The target is an HNH endonuclease from Aeromicrobium, possibly a single domain of the protein.

Target sequence: MSTTSRFSEETRAVILARAGYCCELCGRSSRIWSGWSVHHRRPARMGGDRRPETRGAANGVLLCGSGVDGCHGWIESHPAEARGKGLILRRDEIPAEVVVELKRGAVLLDDRGGFELAA

Starting minibinder sequence: SLKELIKIIKSLLRSFKKAIEEGDEEEAERLFEEITEYMDIFNKRRSKEPDPESDREFKKVAVEFVKAADEFFKAIKDR

Here is the predicted structure of the unmutated complex.
Amino acid sequence: MSTTSRFSEETRAVILARAGYCCELCGRSSRIWSGWSVHHRRPARMGGDRRPETRGAANGVLLCGSGVDGCHGWIESHPAEARGKGLILRRDEIPAEVVVELKRGAVLLDDRGGFELAA
Amino acid sequence: SLKELIKIIKSLLRSFKKAIEEGDEEEAERLFEEITEYMDIFNKRRSKEPDPESDREFKKVAVEFVKAADEFFKAIKDR
């Protein structure tokens, strides 16, 4: 079920705090942009995903836009490139173990809302 | 220290909530930006100074900040 894959209030909060309310891919501030979303790097499929890392902060990235515009829209229209950046993960990948290329650099995210530079 | 950063963020958050209640949008925006800057410092430092107590407190503060920020942005939009 998609509800079992939702980020908790607490996890969403630490993702937003990590991002500083700015798009983590392009840096656009949410103050200027009216639409934004927390993207699941490893998506939950129609039946949901009960593995705990699906709901962890390392699986979430704050992106401007929607499925049709902004960085979120870019991911939807450029899945191969997004996958190459670690923004779309395979089912067997663990988000905290896969480098993601963000505006701040190539990082490993953790489930506590922190990160480490990978390079 | 991480504990000092939490205290600073909590103090700024109280001021942020007060600015929102008073309708002082310019001050609320300034405090919002300041809070995000201190939270960024906290996140960068925590990987070097692990402290489970501070991580738990930060989670609580982050939830309070997001609730206040969401209310602030909603109020601006309604104007």
């Amino acid at each position: 079920m998609s509800t079992t894959s939702r980020f908790s209030e607490e996890t969403r909060a630490v993702i937003l705090a990590r991002a500083g309310y700015c798009c983590e891919l392009c840096g656009r501030s949410s103050r200027i942009w009216s639409g934004w979303s927390v993207h699941h790097r490893r998506p939950a499929r129609m039946g949901g995903d009960r593995r705990p890392e699906t709901r962890g902060a390392a699986n979430g990235v704050l992106l401007c836009g929607s499925g049709v515009d902004g960085c979120h829209g870019w991911i939807e229209s450029h899945p191969a490139e997004a996958r190459g950046k670690g923004l779309i993960l395979r089912r067997d990948e663990i988000p905290a173990e896969v480098v993601v290329e963000l505006k701040r650099g190539a990082v490993l995210l953790d489930d506590r809302g922190g990160f480490e530079l990978a390079a | 220290s991480l504990k000092e950063l939490i205290k600073i963020i909590k103090s700024l958050l109280r001021s942020f909530k007060k600015a929102i209640e008073e309708g002082d949008e310019e001050e609320a925006e300034r405090l919002f930006e300041e809070i995000t800057e201190y939270m960024d410092i906290f996140n960068k430092r925590r990987s070097k100074e692990p402290d489970p107590e501070s991580d738990r407190e930060f989670k609580k503060v982050a939830v309070e900040f997001v609730k206040a920020a969401d209310e602030f942005f909603k109020a601006i939009k309604d104007r």

All structures and binding effects described here are inferred by computation, and none has been observed experimentally.

## Trial 1: A62F

The swap A62F, in helix 3 of the starting binder, is predicted to be severely damaging. The original alanine rests against A13 in a helix of the target, whereas the phenylalanine variant cannot be placed on the target with any confidence. There are thus no new contacts to interpret, but two facing alanines imply a close approach, and an aromatic ring probably does not fit the gap. The starting design remains the reference, the best design so far and the basis for the next swap.

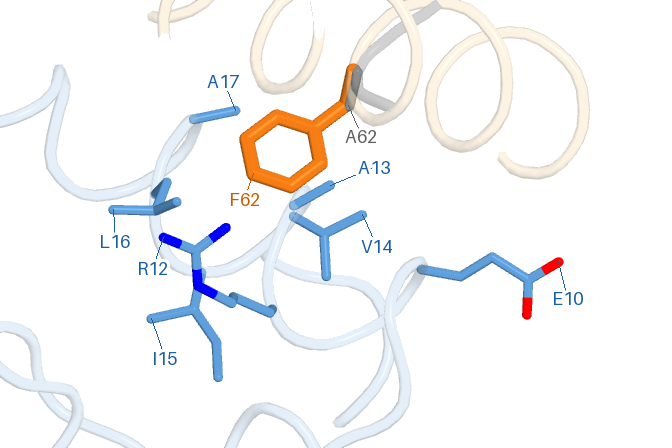
A62F is overlaid on the earlier design's pose, with the old side chain in gray, the new one in orange and target residues, including A13, V14 and A17, in blue. Only one of the repeated predictions is pictured each time, with dashes for its possible hydrogen bonds; the text follows the consensus of the predictions, so the two can differ.

## Trial 2: K59T

With K59T in binder helix 3, computed binding goes up. The lysine lies against target E10 without forming a salt bridge, and threonine keeps that contact while also reaching target V14. A short, branched side chain with a methyl group plausibly suits the valine better than a long, flexible, charged one. Helix 2 gains contacts as well: binder N43 and R46 meet target G113 and G114, respectively, and binder S47 forms a hydrogen bond with target D110. K59T is carried into the reference.

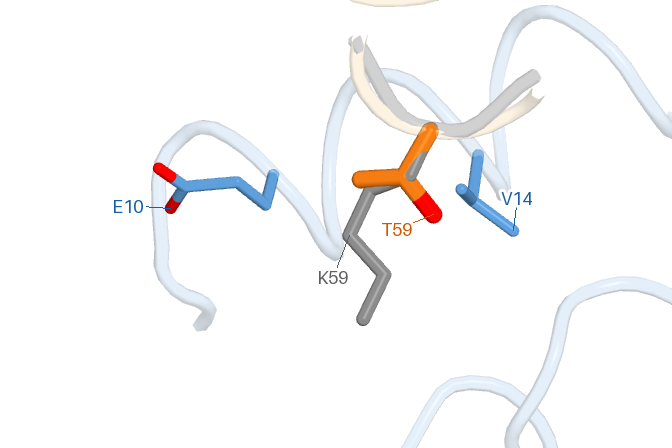
K59T is shown with target residues E10 and V14.

## Trial 3: N43Y

Predicted binding is weaker with N43Y in binder helix 2. The asparagine sits against G113 and F115 in a target strand. Tyrosine reaches across to the target helix, hydrogen-bonding to the backbone of V14 and touching A17 and R18, along with G113 and G114 in the strand.

Binder R46 gains a salt bridge with target D110, but binder D40 loses its bridge with target R104. Binder M39 and K44 also lose contact with target A17 and F115, respectively. The ring seems to make its own contacts at the expense of its neighbours, and the swap is dropped.

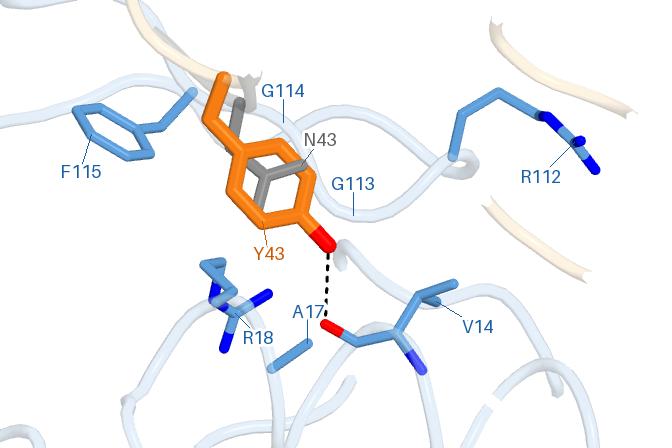
N43Y is shown with target V14, A17, R18 and the stretch from R112 to F115.

## Trial 4: K44G

K44G, in binder helix 2, is predicted to be advantageous. The lysine leans on target F115, which glycine only grazes. In exchange, binder D40 comes against F115 and binder N43 forms a backbone-to-backbone hydrogen bond with it, although binder S47 loses its hydrogen bond to the F115 backbone.

Glycine usually destabilizes a helix, but removing the long side chain here may let the target strand settle closer to the binder. The reference now carries K59T and K44G.

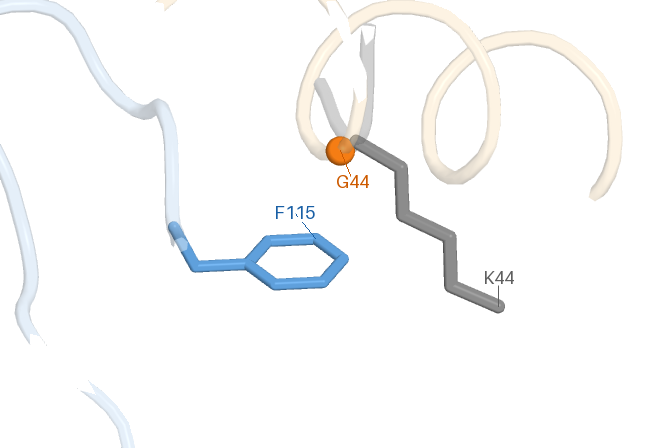
K44G is shown beside target F115.

## Trial 5: N43Y

When N43Y is made on the reference containing G44, computed binding goes down sharply. Asparagine here touches target G113 and F115 and shares a backbone hydrogen bond with F115. Tyrosine gives up that bond, instead bonding to the backbones of target V14 and R18 and lying against A17, R18 and G113 to F115.

Binder R46 again pairs with target D110, but leaves G114, and binder D40 loses both its salt bridge with target R104 and its contact with F115. Trimming the neighbouring side chain does not appear to make room for the ring. The reference keeps N43.

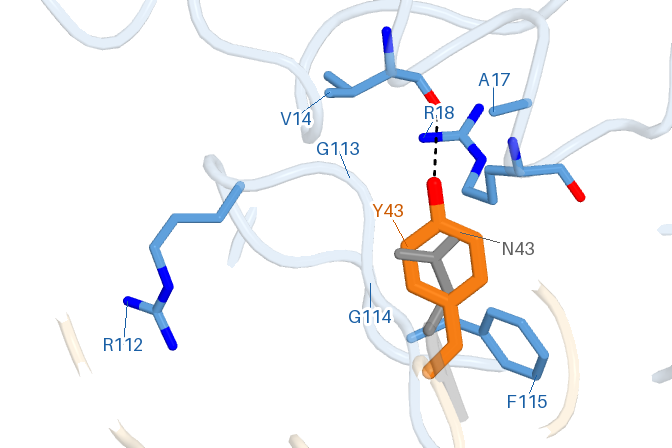
N43Y is shown in the G44 background with target V14, A17, R18 and R112 to F115.

## Trial 6: D51S

Predicted binding is stronger with D51S, in the binder loop between helices 2 and 3. Neither aspartate nor serine makes a lasting contact with the target, so the effect appears to be indirect.

Binder N43 now hydrogen-bonds to the backbone of target G113, in place of its packing against G113 and its backbone bond with F115. Binder S47 regains its bond to the F115 backbone and binder F58 meets G113, while binder D40 moves off F115. A change in the loop's shape or charge may adjust how the two helices meet the target strand, though the contacts do not establish this. D51S joins K59T and K44G in the reference.

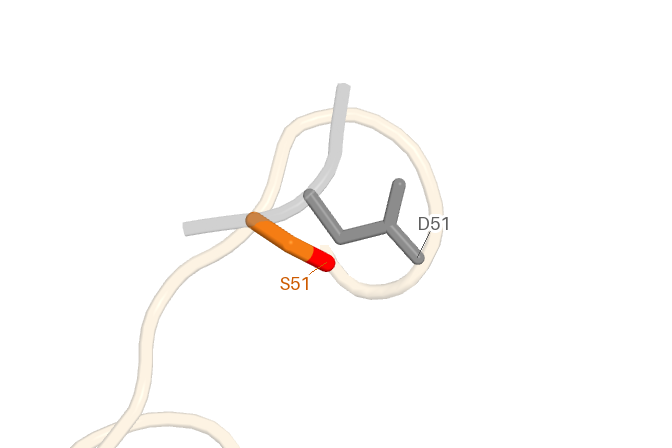
D51S is shown with no target residue near enough to be drawn.

## Trial 7: M39S

The swap M39S in binder helix 2 is predicted to be damaging. Both side chains only brush target A17, so the direct contact explains little. Nearby, binder F58 loses contact with target V14 and G113, and binder N43 trades its hydrogen bond to G113 for packing against G113 and F115 and a backbone bond with F115.

Methionine may provide hydrophobic bulk that holds these neighbours in position, which a small polar serine cannot supply. M39 is retained.

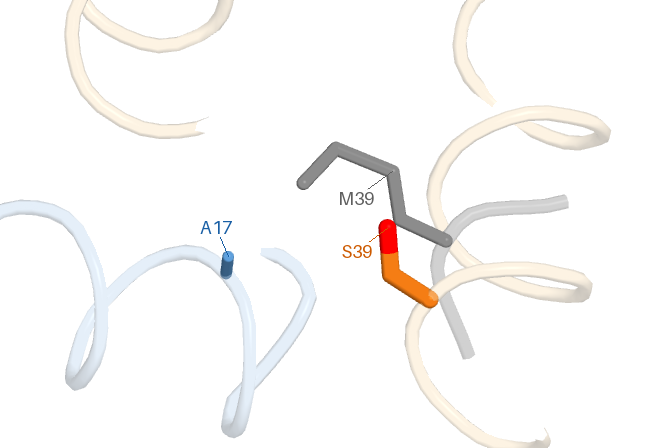
M39S is shown with target A17.

## Trial 8: E21A

E21A, in binder helix 1, is predicted to be tolerated, with essentially no change in binding. Neither residue has a persistent target contact, and alanine is well suited to a helix, so a neutral result is consistent with a position outside the interface. The reference is unchanged.

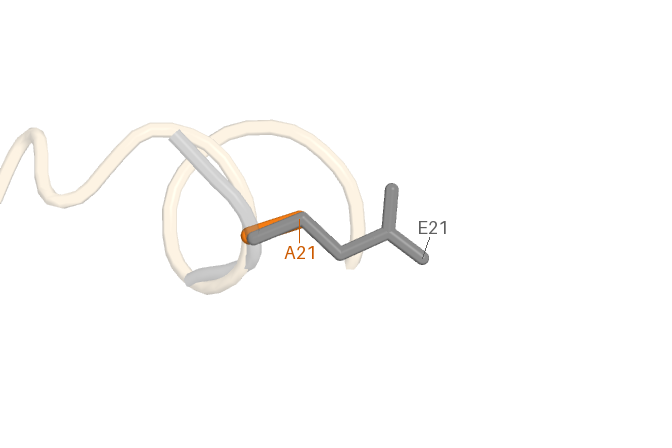
E21A is shown without target residues, as none lies close by.

## Trial 9: N43Y

On the reference that includes S51, N43Y makes predicted binding much weaker. The asparagine's hydrogen bond to the backbone of target G113 disappears. Tyrosine again bonds to the backbones of target V14 and R18 and spreads over A17, R18 and G113 to F115.

The binder gains contacts from M39 to target A17 and from V63 to target E9, plus the salt bridge from R46 to target D110. However, binder D40 separates from target R104, and binder R46 and S47 lose their hydrogen bonds to the backbones of target R112 and F115. The D40 bridge breaks in all three backgrounds, suggesting that the ring consistently displaces helix 2 relative to the target. The swap is not kept.

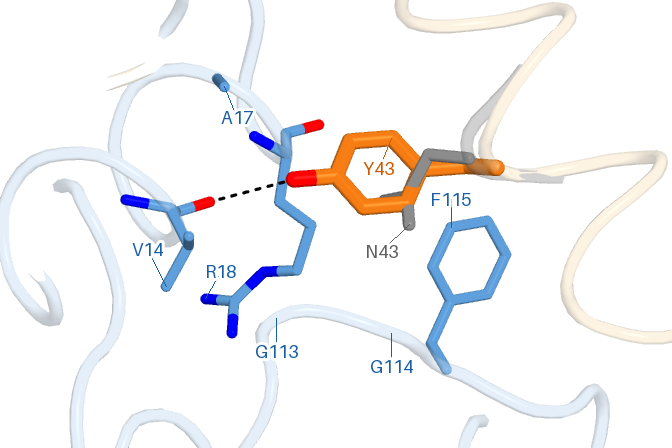
N43Y is shown in the S51 background with target V14, A17, R18 and G113 to F115.

## Trial 10: S47G

Computed binding goes down with S47G in binder helix 2. Serine hydrogen-bonds to the backbone of target F115, whereas glycine makes no stable contact. Binder N43 also loses its bond to target G113, and binder F58 moves off that residue.

New contacts from binder M39, N43 and R46 to target A17, F115 and R112, respectively, apparently do not compensate. The serine hydroxyl probably helps secure the target strand, and another glycine may also loosen the helix. S47 stays in the reference.

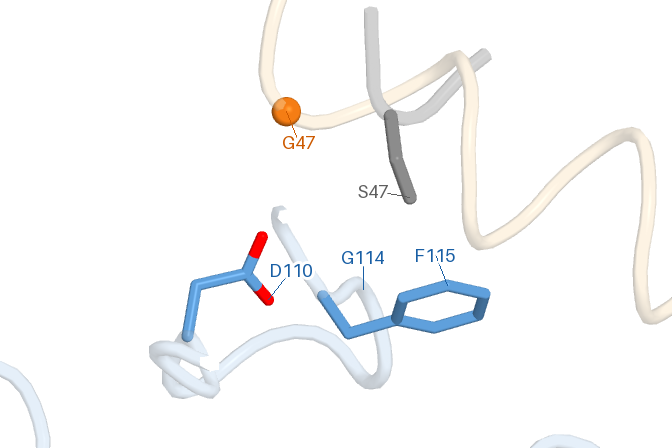
S47G is shown with target D110, G114 and F115.

## Trial 11: V66A

With V66A in binder helix 3, computed binding stays about the same. Valine touches target A13, L16 and Y21, while alanine reaches only A13. The salt bridge between binder D70 and target R12 is also lost.

The contacts do not explain why these losses cost so little, although alanine's preference for helices could offset some of them. With no predicted gain, the reference keeps V66.

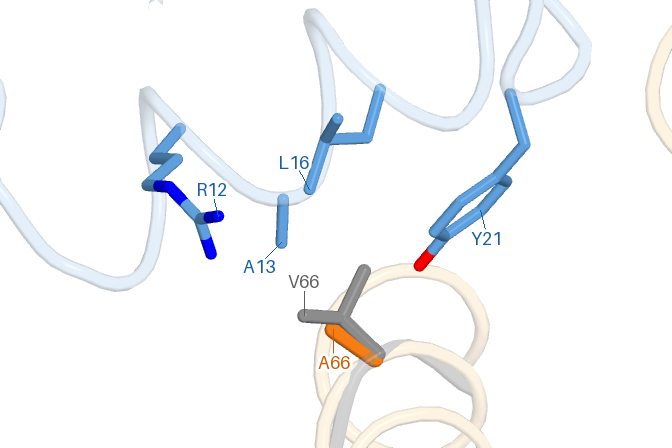
V66A is shown with target R12, A13, L16 and Y21.

## Trial 12: R45E

The charge reversal R45E in binder helix 2 is predicted to be tolerated, leaving binding about level. Although its neighbour R46 touches the target, neither arginine nor glutamate at position 45 does so consistently. The charge here seems to matter little, and the swap is not carried forward.

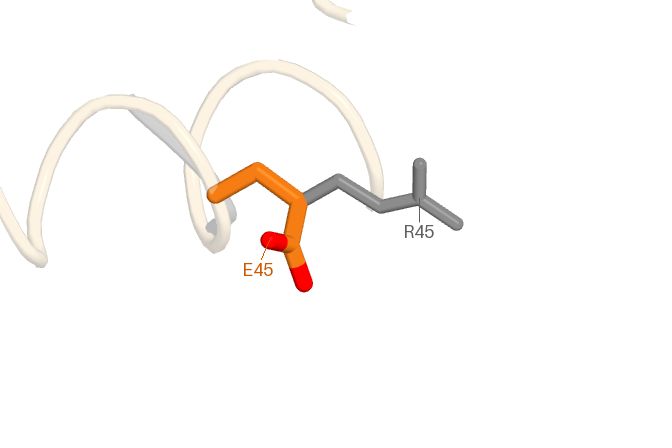
R45E is shown with no target residue within drawing range.

## Trial 13: N43A

N43A, in binder helix 2, is predicted to be strongly damaging. Alanine lacks the amide group of asparagine, and the hydrogen bond to the backbone of target G113 is lost. It instead touches target R18 and F115 and forms a backbone bond with F115.

Binder M39 gains contact with target A17, and binder R46 with target R112 and G114. Helix 3 loses contacts, however: binder F58 leaves target G113, A62 leaves target V14, and D70 no longer pairs with target R12. Since both a smaller and a larger residue fare worse, the site seems to favor asparagine's combination of moderate size and polarity. N43 remains.

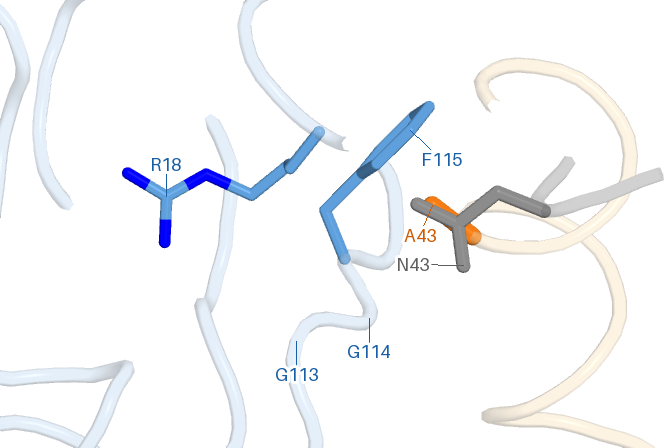
N43A is shown with target R18, G113, G114 and F115.

## Trial 14: F73D

Predicted binding is weaker with F73D in binder helix 3. Phenylalanine lies against target Y21 and R31, where a ring can engage both the tyrosine and the arginine's flat, charged end. Aspartate replaces this packing with a salt bridge to R31, while binder E33 loses its own bridge to that residue.

Further away, binder N43 loses its bond to target G113 and binder D55 its packing against target R112, while binder R46 and V63 gain contacts with target R112 and E9. The new ion pair appears merely to replace an existing one, at the cost of aromatic packing. F73 is retained.

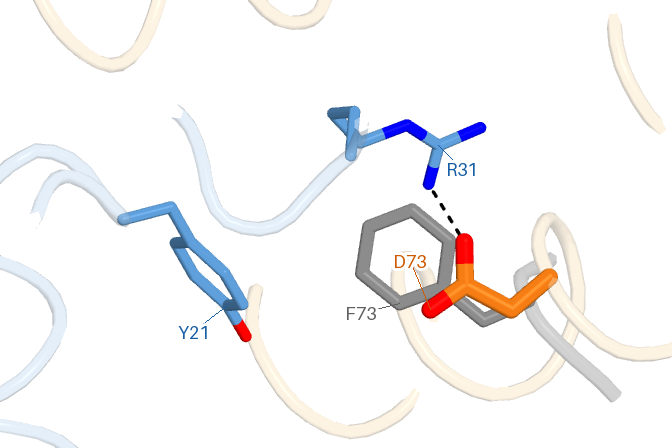
F73D is shown with target Y21 and R31.

## Trial 15: E33T

E33T in binder helix 2 leaves computed binding essentially unchanged. Glutamate forms a salt bridge with target R31, whereas threonine has no regular target contact, and the bridge from binder D70 to target R12 also disappears.

In the reference, R31 also pairs with binder E29 and touches binder F32 and F73, which may make E33 redundant. The reference stays as it is.

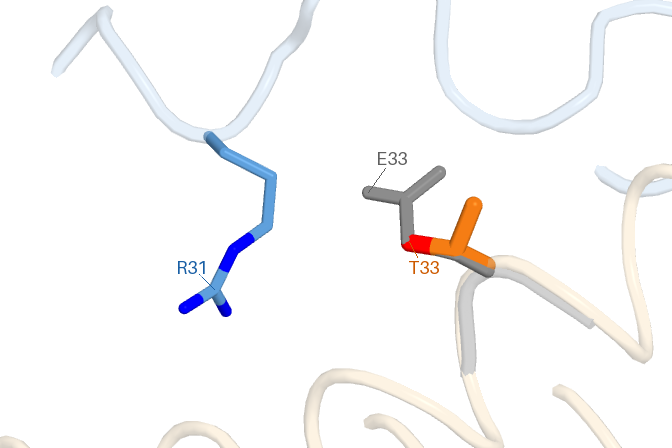
E33T is shown with target R31.

## Trial 16: D55N

With D55N in binder helix 3, computed binding goes down steeply. Aspartate lies against target R112 and forms a salt bridge with it, while asparagine, similar in size but uncharged, keeps no steady contact. Binder N43 loses its bond to target G113, and binder F58 leaves target V14 and G113, although binder M39, N43 and R46 gain contacts with target A17, F115 and G114, respectively.

Because the swap largely preserves shape, the lost charge is the likely cause. That charge may also ease repulsion between target R112 and the nearby binder R46. D55 is kept.

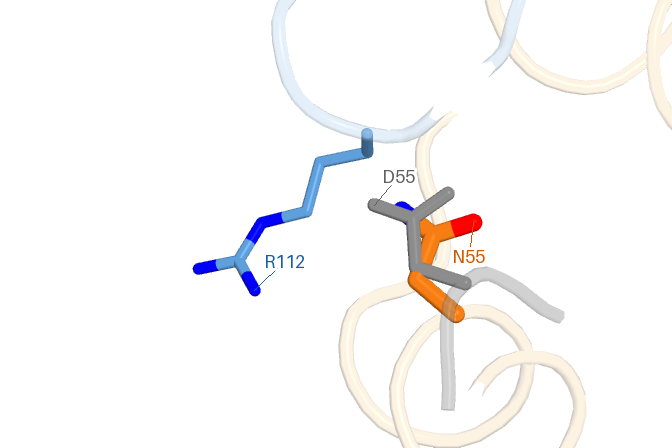
D55N is shown with target R112.

## Trial 17: E33Q

E33Q, in binder helix 2, is predicted to be tolerated, with no clear change in binding. Glutamine preserves the length of glutamate but only skims target R31, and the salt bridge is lost. Together with E33T, this suggests that the bridge is dispensable, unlike the one made by binder D55. The swap is not adopted.

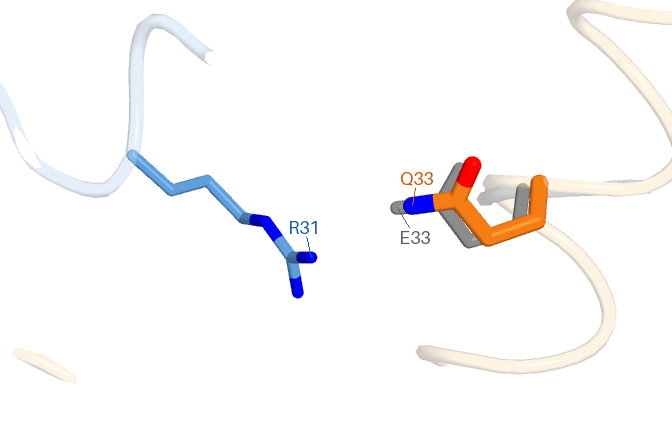
E33Q is shown with target R31.

## Final design

The best design overall carries K44G, D51S and K59T. Its predicted binding is much stronger than that of the starting design, and its interface is modelled with confidence.

Final sequence: SLKELIKIIKSLLRSFKKAIEEGDEEEAERLFEEITEYMDIFNGRRSKEPSPESDREFTKVAVEFVKAADEFFKAIKDR

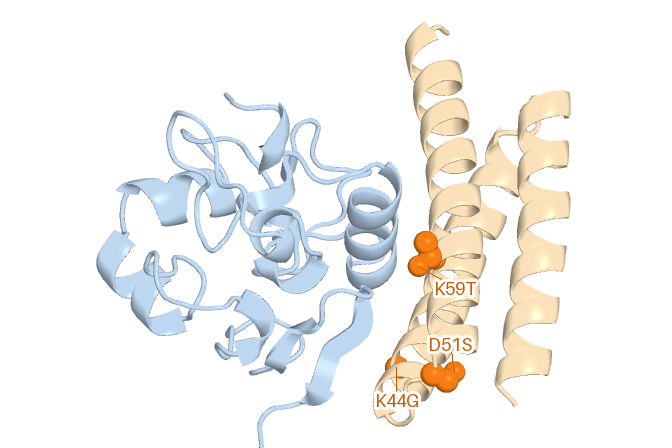
The whole final complex is shown with the target in pale blue, the binder in pale orange and the side chains that differ from the start as orange spheres.

## What the target favors

Along the target stretch from R112 to F115, the predictions favor a negative charge at binder position 55, paired with R112, and compact hydrogen-bonding residues at 43 and 47, asparagine and serine, facing the backbone. They also favor glycine over lysine at 44, serine over aspartate at 51 and methionine over serine at 39, possibly through the positioning of neighbouring residues.

Against the target helix, the predictions favor threonine at binder position 59 and a small residue at 62, while 66 accepts either valine or alanine. At target Y21 and R31, they prefer an aromatic ring at binder position 73 to an acid. Binder F32, F58 and F65 and the salt bridge from D40 to target R104 also contribute to the modelled interface, but were not swapped. Binder positions 21, 33 and 45 accept the changes tried.

The predictions argue against bulky rings at binder positions 43 and 62, against stripping the polar groups from 43 and 47, and against neutralizing 55. Additional contacts at a single position are not enough when they come at the expense of the surrounding fit.